The starting design was a nanobody modelled against a DUF4160 domain-containing protein from Phycisphaerae.

Target sequence: MPVVFRVGSLVFYFYSNEGNEPPHIHVRKGKGENESVGKWWLADGSSVFAEGFTNAELRTIRSTVLTRRQELIDAWNTHFSN

Starting nanobody: QVQLVETGGGLVQPGGSLKLSCAASGSTSSIYSMGWYRQAPGKQRELVATMIGDRPIISEDSVKGRFTISRDNAKNTVYLQMNSLKPEDTAVYYCNALDIGRRVEDYWGQGTQVTVSS

Predicted starting complex, target first:
């Protein structure tokens, strides 16, 4: 489960088996049953799902996806295009 | 490779309208989305609108109802119709295409200036 980067307590990562989907990123925070978890499309920064995040965290995640888009694309290609 | 060419920018008075065009050429068969971002001086680039297939996405509440994105399927061209323009819409508008062929590639146009001023 490759981690791409962290923003504070938010962990941005891929699942290894999702390379045939449109480009996206998973984000998690916390551990166990209190874990916040979600999935965002790179194309427009919209969520597929998001559970347990605050509104401030959701704004941070969307802003990060849109502003660090090239970094996420490069990581996607490195992980899935080999 | 994909080349993107924007047209339609310019100077307009508040309340006016502009229509931006972005034409894609080259290897366009795996383009997943096409749309516009904008960047005002001193601000981060922000998504304005994009087409994913035939689905329009308008990103910001401040432009909803005023901006419309559309697509000419035959020409690999997307349009941004901007109505009721405000000084706050002043920015460089960049066309973007996300290509999801064998590699995911992000393509950007050179940008076109939109200035809304009395």
């Amino acid at each position: 489960m490759p981690v791409v980067f962290r923003v504070g307590s938010l962990v941005f990562y891929f699942y290894s088996n999702e390379g045939n989907e449109p480009p996206h990123i998973h984000v998690r925070k916390g551990k166990g049953e209190n874990e916040s978890v979600g999935k965002w499309w790179l194309a427009d920064g919209s969520s597929v799902f998001a559970e347990g995040f605050t509104n401030a965290e959701l704004r941070t995640i969307r802003s990060t996806v849109l502003t660090r888009r090239q970094e996420l694309i490069d990581a996607w290609n490195t992980h899935f295009s080999n | 490779q994909v080349q993107l060419v924007e047209t339609g920018g310019g100077l307009v008075q508040p309340g006016g309208s502009l229509k931006l065009s972005c034409a894609a050429s080259g290897s366009t068969s795996s383009i997943y989305s096409m749309g516009w971002y904008r960047q005002a001086p001193g601000k981060q680039r922000e998504l304005v609108a994009t087409m994913i297939g035939d689905r329009p996405i308008i990103s910001e509440d401040s432009v909803k109802g005023r901006f419309t994105i559309s697509r000419d399927n035959a020409k690999n061209t997307v349009y941004l119709q901007m109505n009721s323009l405000k000084p706050e819409d002043t920015a460089v508008y960049y066309c973007n295409a996300l290509d999801i062929g064998r590699r995911v590639e992000d393509y950007w146009g050179q940008g076109t200036q939109v200035t809304v001023s009395s």

All structures and binding effects described here were computed rather than measured. Residues are numbered sequentially along each chain, not by an antibody scheme.

The binder's CDR3 supplied much of the interface. Its L98, I100 and V104 lay against a largely nonpolar patch formed by the target's A43, P23, I73 and W76. Nearby, the target's helical R69 took hydrogen bonds from the binder's Y37 and N96 and formed a salt bridge with its D106. The binder's L47 and I52 rested on the target's loop residue D44. Each step mutated the best design so far, called the reference.

## Step 1: S59E, R103Y and V104R

With S59E, R103Y and V104R, the complex was predicted to be far more loosely bound, and no reliable pose emerged. The binder's V104 had nestled against the target's P23, I73 and W76, an awkward place for a long, charged arginine. That is a plausible cause, although the other mutations may have contributed.

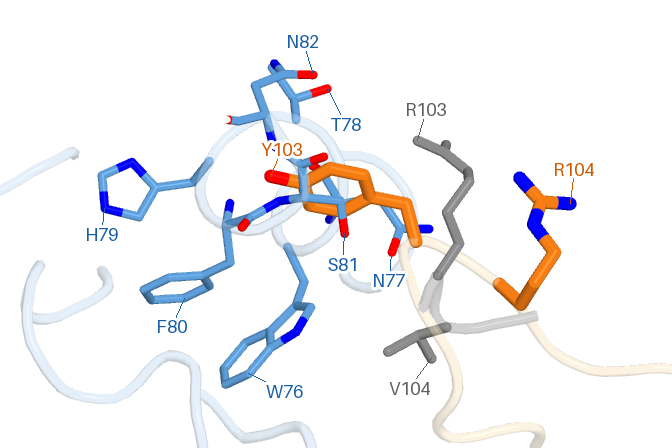
V104R and R103Y laid onto the earlier pose near target W76, N77 and S81, with old side chains gray, new ones orange and target residues blue. In every panel, a dashed line is a polar contact in that particular model; the text goes by what most predictions agree on, which may be fewer bonds.

## Step 2: S59G, L98F and I100L

Carrying S59G, L98F and I100L, the binder was expected to bind about as before, so the reference stayed. F98 reached beyond the target's A43 to P23, L42, R69 and I73, while L100 stayed on P23. However, glycine gave up S59's hydrogen bond to the target's R62, and the binder's Y32 left P22. Gains and losses may have cancelled.

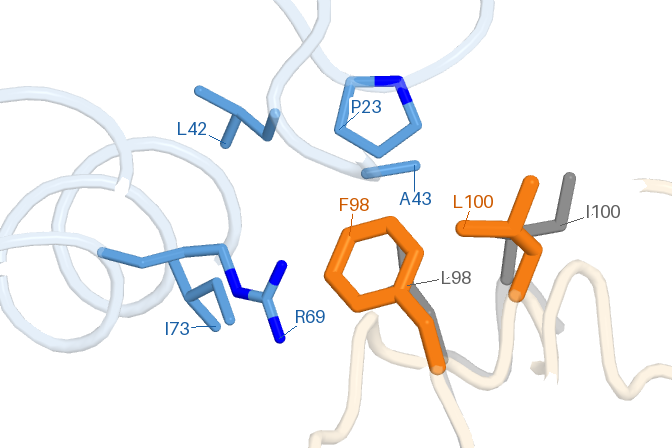
L98F and I100L with target P23, L42, A43, R69 and I73.

## Step 3: S59T and N96D

Engineered into the reference, S59T and N96D preserved predicted binding and were not kept. D96 turned a hydrogen bond with the target's R69 into a salt bridge, but the binder's D106 stopped packing on that arginine, and T59 only grazed R62. A second carboxylate may have had little to add.

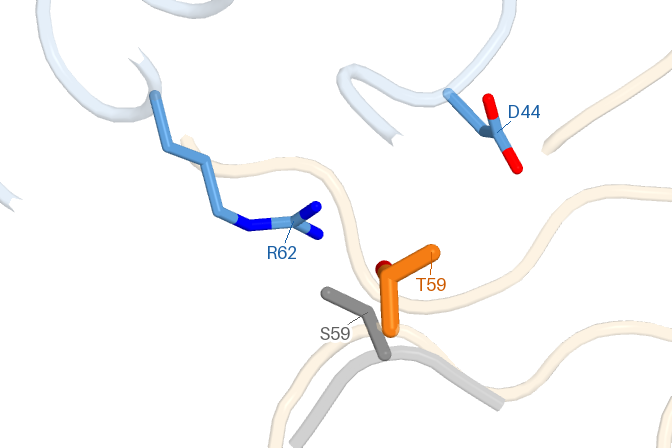
S59T with target D44 and R62.

## Step 4: L98Q

With L98Q alone, the modelled complex was much more loosely bound and had no dependable pose. Leucine had rested on the methyl group of the target's A43. Glutamine is similar in size but ends in a polar amide, which suggests that this CDR3 position needed a nonpolar side chain.

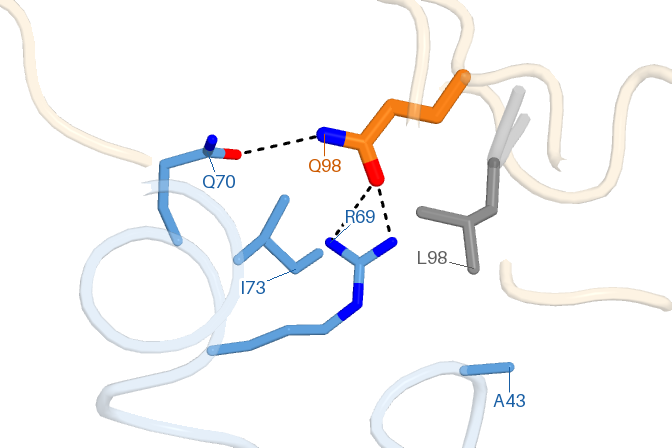
L98Q with target A43, R69, Q70 and I73.

## Step 5: D106W

Bearing D106W, the binder was predicted to bind far less readily and could not be placed with confidence. Aspartate had paired with the target's R69 and touched I73. Tryptophan removed the charge and added a large, rigid ring system, and this step could not separate those effects.

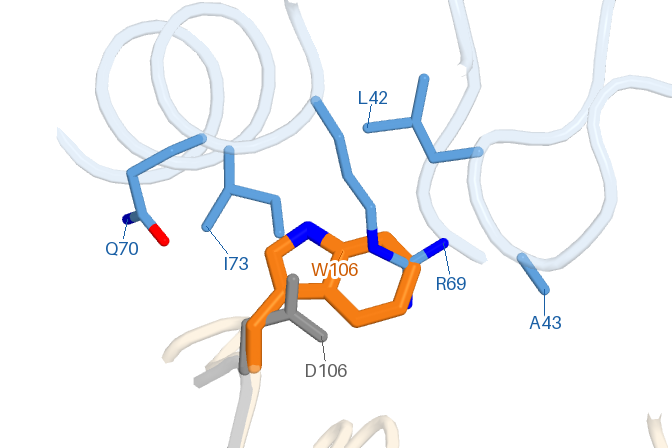
D106W laid onto the earlier pose near target R69, Q70 and I73.

## Step 6: R103K

Introduced into the reference, R103K left computed binding about the same and was set aside. Arginine had lain against the target's N77, whereas lysine hardly reached it. That contact therefore appeared to contribute little.

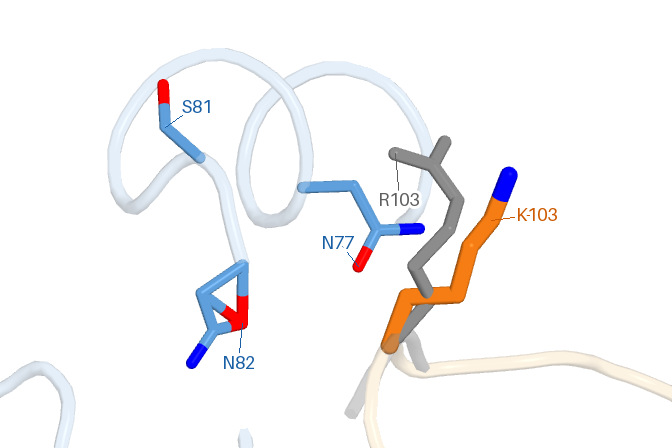
R103K with target N77, S81 and N82.

## Step 7: Y32D and N96G

With Y32D and N96G, the complex seemed far looser in the prediction, and its arrangement was uncertain. In CDR1, aspartate replaced a ring that had covered the target's nonpolar P22 and A43. Glycine removed the side chain that had hydrogen-bonded to the target's R69. Either loss could have mattered.

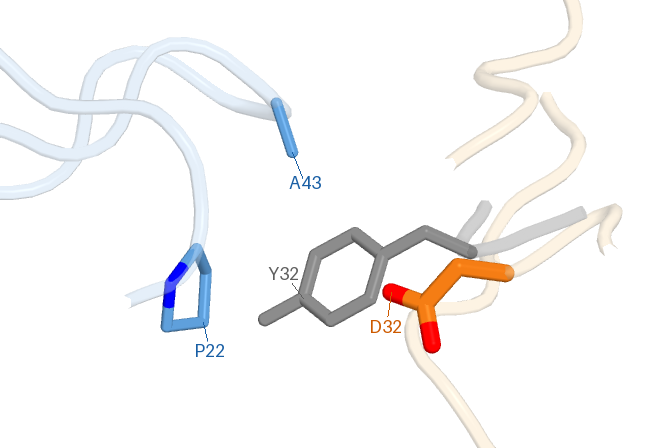
Y32D laid onto the earlier pose near target P22 and A43.

## Step 8: T50V and L98A

Given T50V and L98A, the binder was expected to bind much less readily, with no credible pose. Its T50 had only brushed the target's D44, whereas L98 had packed on A43. Alanine probably left a gap there, though the loss of threonine's hydroxyl was not tested separately.

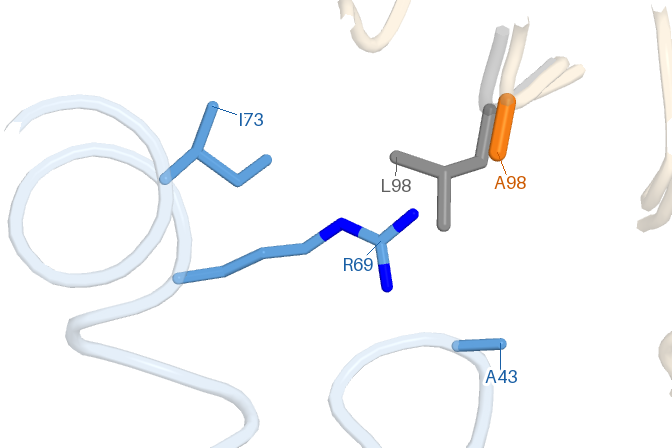
L98A laid onto the earlier pose near target A43, R69 and I73.

## Step 9: Y32M, S59R and L98E

Built into the reference, Y32M, S59R and L98E sharply loosened predicted binding and left the pose unresolved. Glutamate brought charge to the position beside the target's A43, arginine risked repulsion from its R62, and methionine replaced the ring on its P22. The glutamate was a likely suspect, given the result with L98Q.

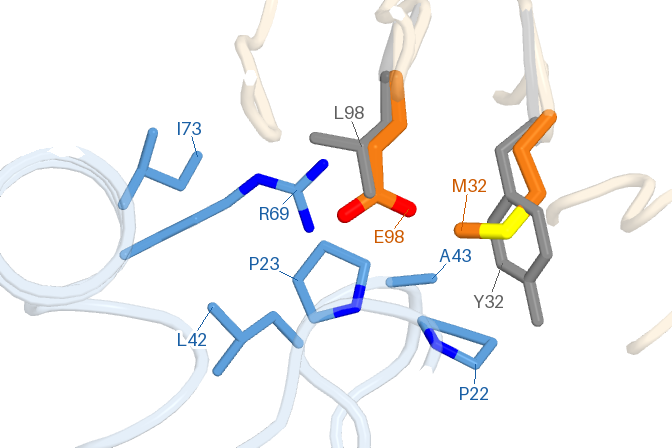
Y32M and L98E laid onto the earlier pose near target P22, P23, A43 and I73.

## Step 10: D106F

With D106F, the modelled complex was more loosely bound. Phenylalanine still lay on the target's R69 and I73, but the salt bridge was gone. The binder's N96 also lost its hydrogen bond to R69, while Y37 gained packing there. The ring seemed to disturb the arginine's partners without offering enough in return.

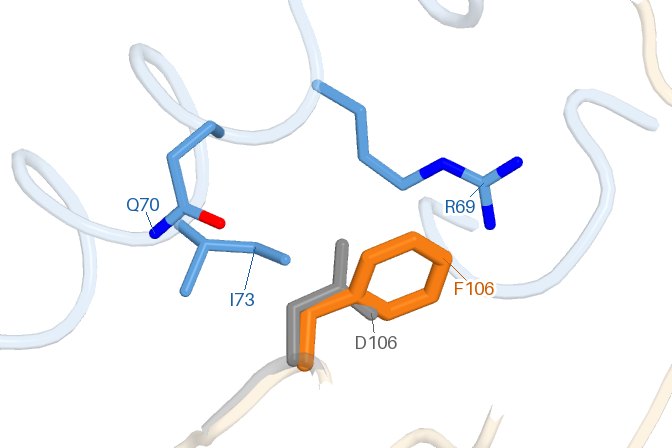
D106F with target R69, Q70 and I73.

## Step 11: Y32F and D106E

Carrying Y32F and D106E, the binder was predicted to bind far less readily and found no settled pose. Both mutations were conservative: one removed a hydroxyl from the ring on the target's P22 and A43, and the other lengthened the acid facing its R69. The earlier contacts did not explain so large a loss.

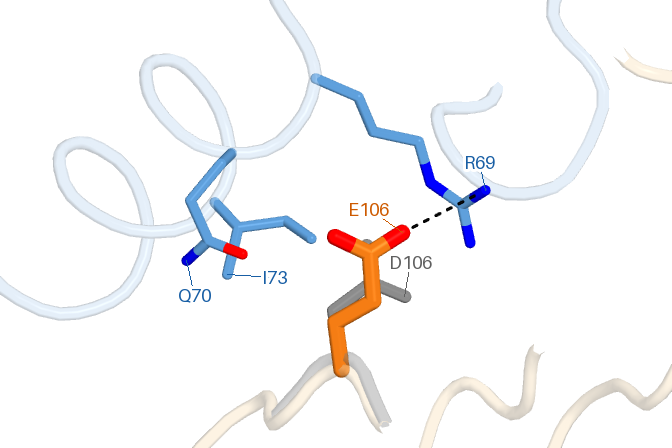
D106E with target R69, Q70 and I73.

## Step 12: I57K

Engineered into the reference, I57K tightened predicted binding and was carried forward. In CDR2, isoleucine had scarcely touched the target's D44. Lysine formed a salt bridge with it, and the binder's T50 now packed against the same aspartate. The gain probably came from giving this acid a positively charged partner.

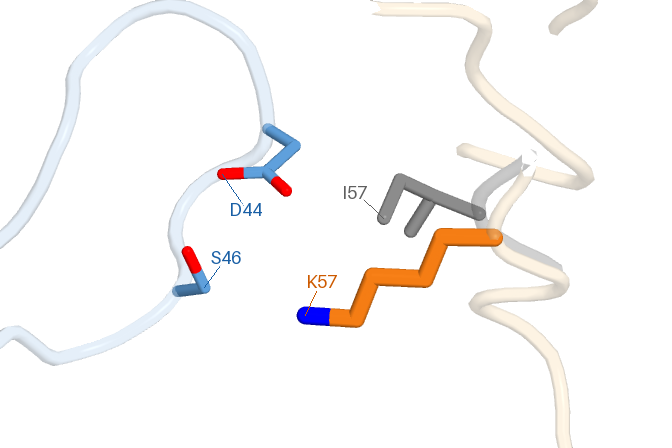
I57K with target D44 and S46.

## Step 13: S33F, T50H and L98W

With S33F, T50H and L98W, the computed complex was much looser and lacked a trustworthy pose. Each mutation added a ring, at positions 33 and 98 beside the target's A43 and at position 50 against its D44. Together they may have crowded this target loop.

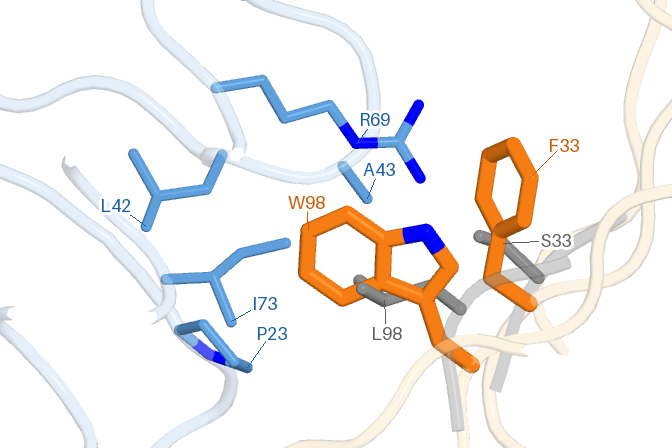
L98W and S33F with target P23, L42, A43, R69 and I73.

## Step 14: D99A, R103L and D106L

Bearing D99A, R103L and D106L, the binder was expected to bind more readily, and it became the reference. L106 gave up the salt bridge but packed along the target's R69, Q70 and I73. L103 stayed on N77, and position 99 had no lasting target contact before or after.

The salt bridge was thus dispensable in this combination. Leucine may have fitted the helical surface better than the aromatic rings had, although no single mutation could be credited.

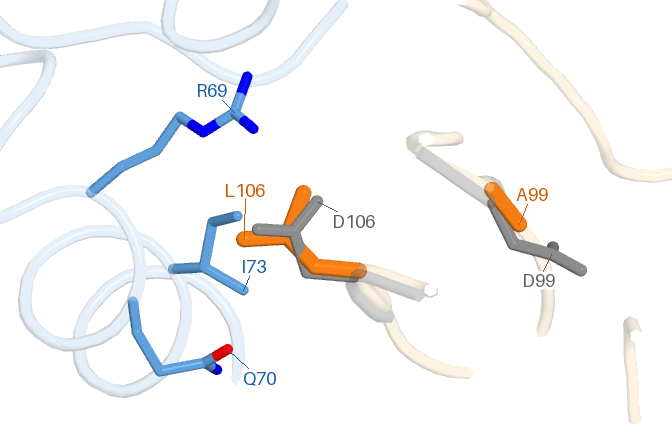
D106L and D99A with target R69, Q70 and I73.

## Step 15: I52T, S59T and L106A

Added to the new reference, I52T, S59T and L106A loosened modelled binding. A106 lost the target's R69 and only skimmed Q70 and I73. T52 lost isoleucine's faint contact with A43 and D44, while position 59 remained marginal at R62. Reduced packing at 106 seemed the likeliest cause.

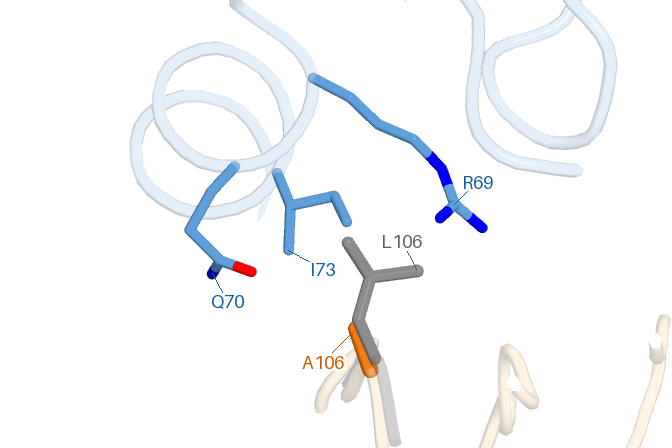
L106A with target R69, Q70 and I73.

## Step 16: S33F, V104I and L106K

With S33F, V104I and L106K, the complex was predicted to be far more loosely bound, without a well-defined pose. Lysine brought positive charge toward the target's R69, while phenylalanine and isoleucine added bulk near its A43 and I73, respectively. Repulsion and crowding were both possible.

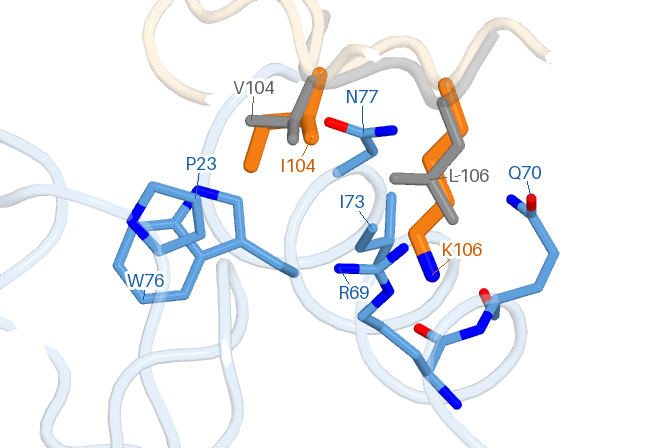
V104I and L106K laid onto the earlier pose near target P23, R69, I73 and N77.

## Step 17: V104I

Given V104I alone, the binder was expected to bind less readily. Like valine, isoleucine packed on the target's P23 and I73 and kept the backbone hydrogen bond to N77. The contacts did not account for the loss, though the site may have been too snug for an extra carbon.

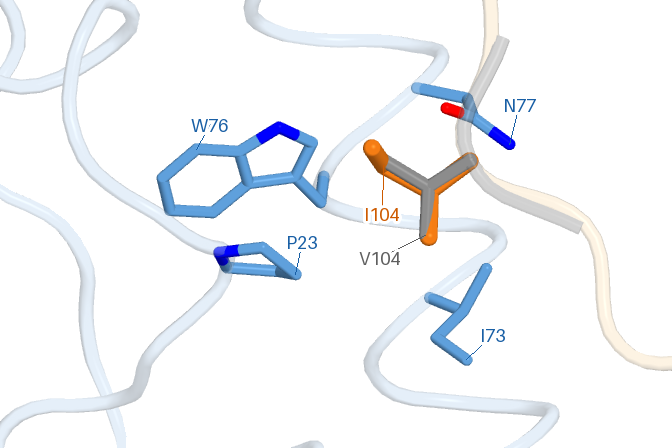
V104I with target P23, I73, W76 and N77.

## Step 18: S33A and L98M

Introduced into the reference, S33A and L98M tightened predicted binding, and both were kept. M98 extended from the target's A43 to P23 and L42, and the binder's I52 regained its packing on D44. A33, like serine, only brushed A43. Flexible, nonpolar methionine plausibly filled the patch better, but its effect was not isolated.

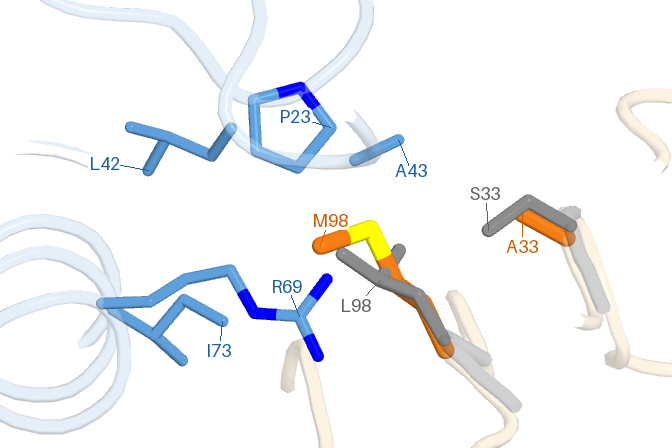
L98M and S33A with target P23, L42, A43, R69 and I73.

## Step 19: I52K, S59F and V104Q

With I52K, S59F and V104Q, the modelled complex was much more loosely bound, and no convincing pose remained. Glutamine put a larger, polar group where valine had met the target's P23 and I73. Lysine replaced the packing on its D44, an acid already paired with the binder's K57, and phenylalanine added bulk near the target's R62. Their shares of the loss were unknown.

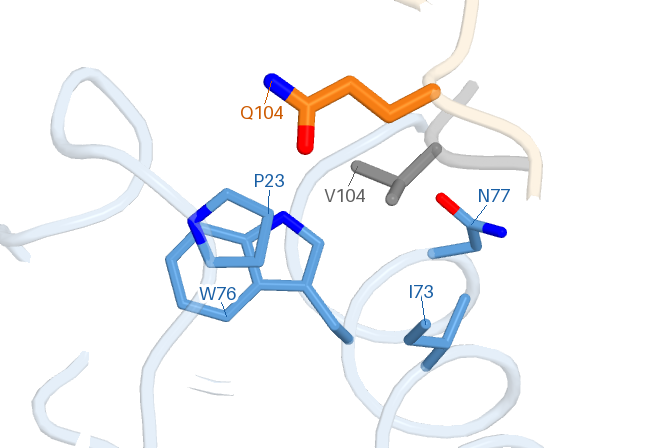
V104Q laid onto the earlier pose near target P23, I73, W76 and N77.

## The final design and what the target favors

The best design came from step 18 and carried S33A, I57K, L98M, D99A, R103L and D106L. It was predicted to bind far better than the start, with a confidently modelled interface.

Final nanobody: QVQLVETGGGLVQPGGSLKLSCAASGSTSSIYAMGWYRQAPGKQRELVATMIGDRPKISEDSVKGRFTISRDNAKNTVYLQMNSLKPEDTAVYYCNAMAIGRLVELYWGQGTQVTVSS

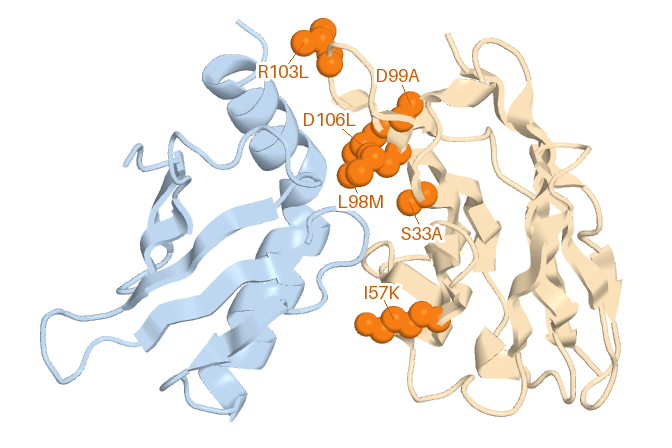
The final complex, with the target pale blue, the binder pale orange and side chains that differ from the start as orange spheres.

The predictions favored a binder that covered the target's P23, L42, A43 and I73 with well-fitted nonpolar side chains from CDR3. Methionine at 98 belonged to the best design, with leucine and phenylalanine also accommodated. Valine was preferred at 104, where the backbone bonded to the target's N77. Leucine at 106 lay along the target's helix, whereas aromatic rings there fared worse than the original aspartate.

Around this core, the predictions favored lysine at binder position 57 to pair with the target's D44, flanked by L47, T50 and I52. The binder's Y37 and N96 kept hydrogen bonds to the target's R69, and its Y32 covered P22 and A43. Position 103 was comparatively tolerant.

The clearest things to avoid were a polar amide at 98, aromatic bulk at 106 and even modest enlargement at 104. On the weaker evidence of combined mutations, the predictions also disfavored charge at 98 or 104, alanine or tryptophan at 98, alanine or lysine at 106, and a large ring at 33.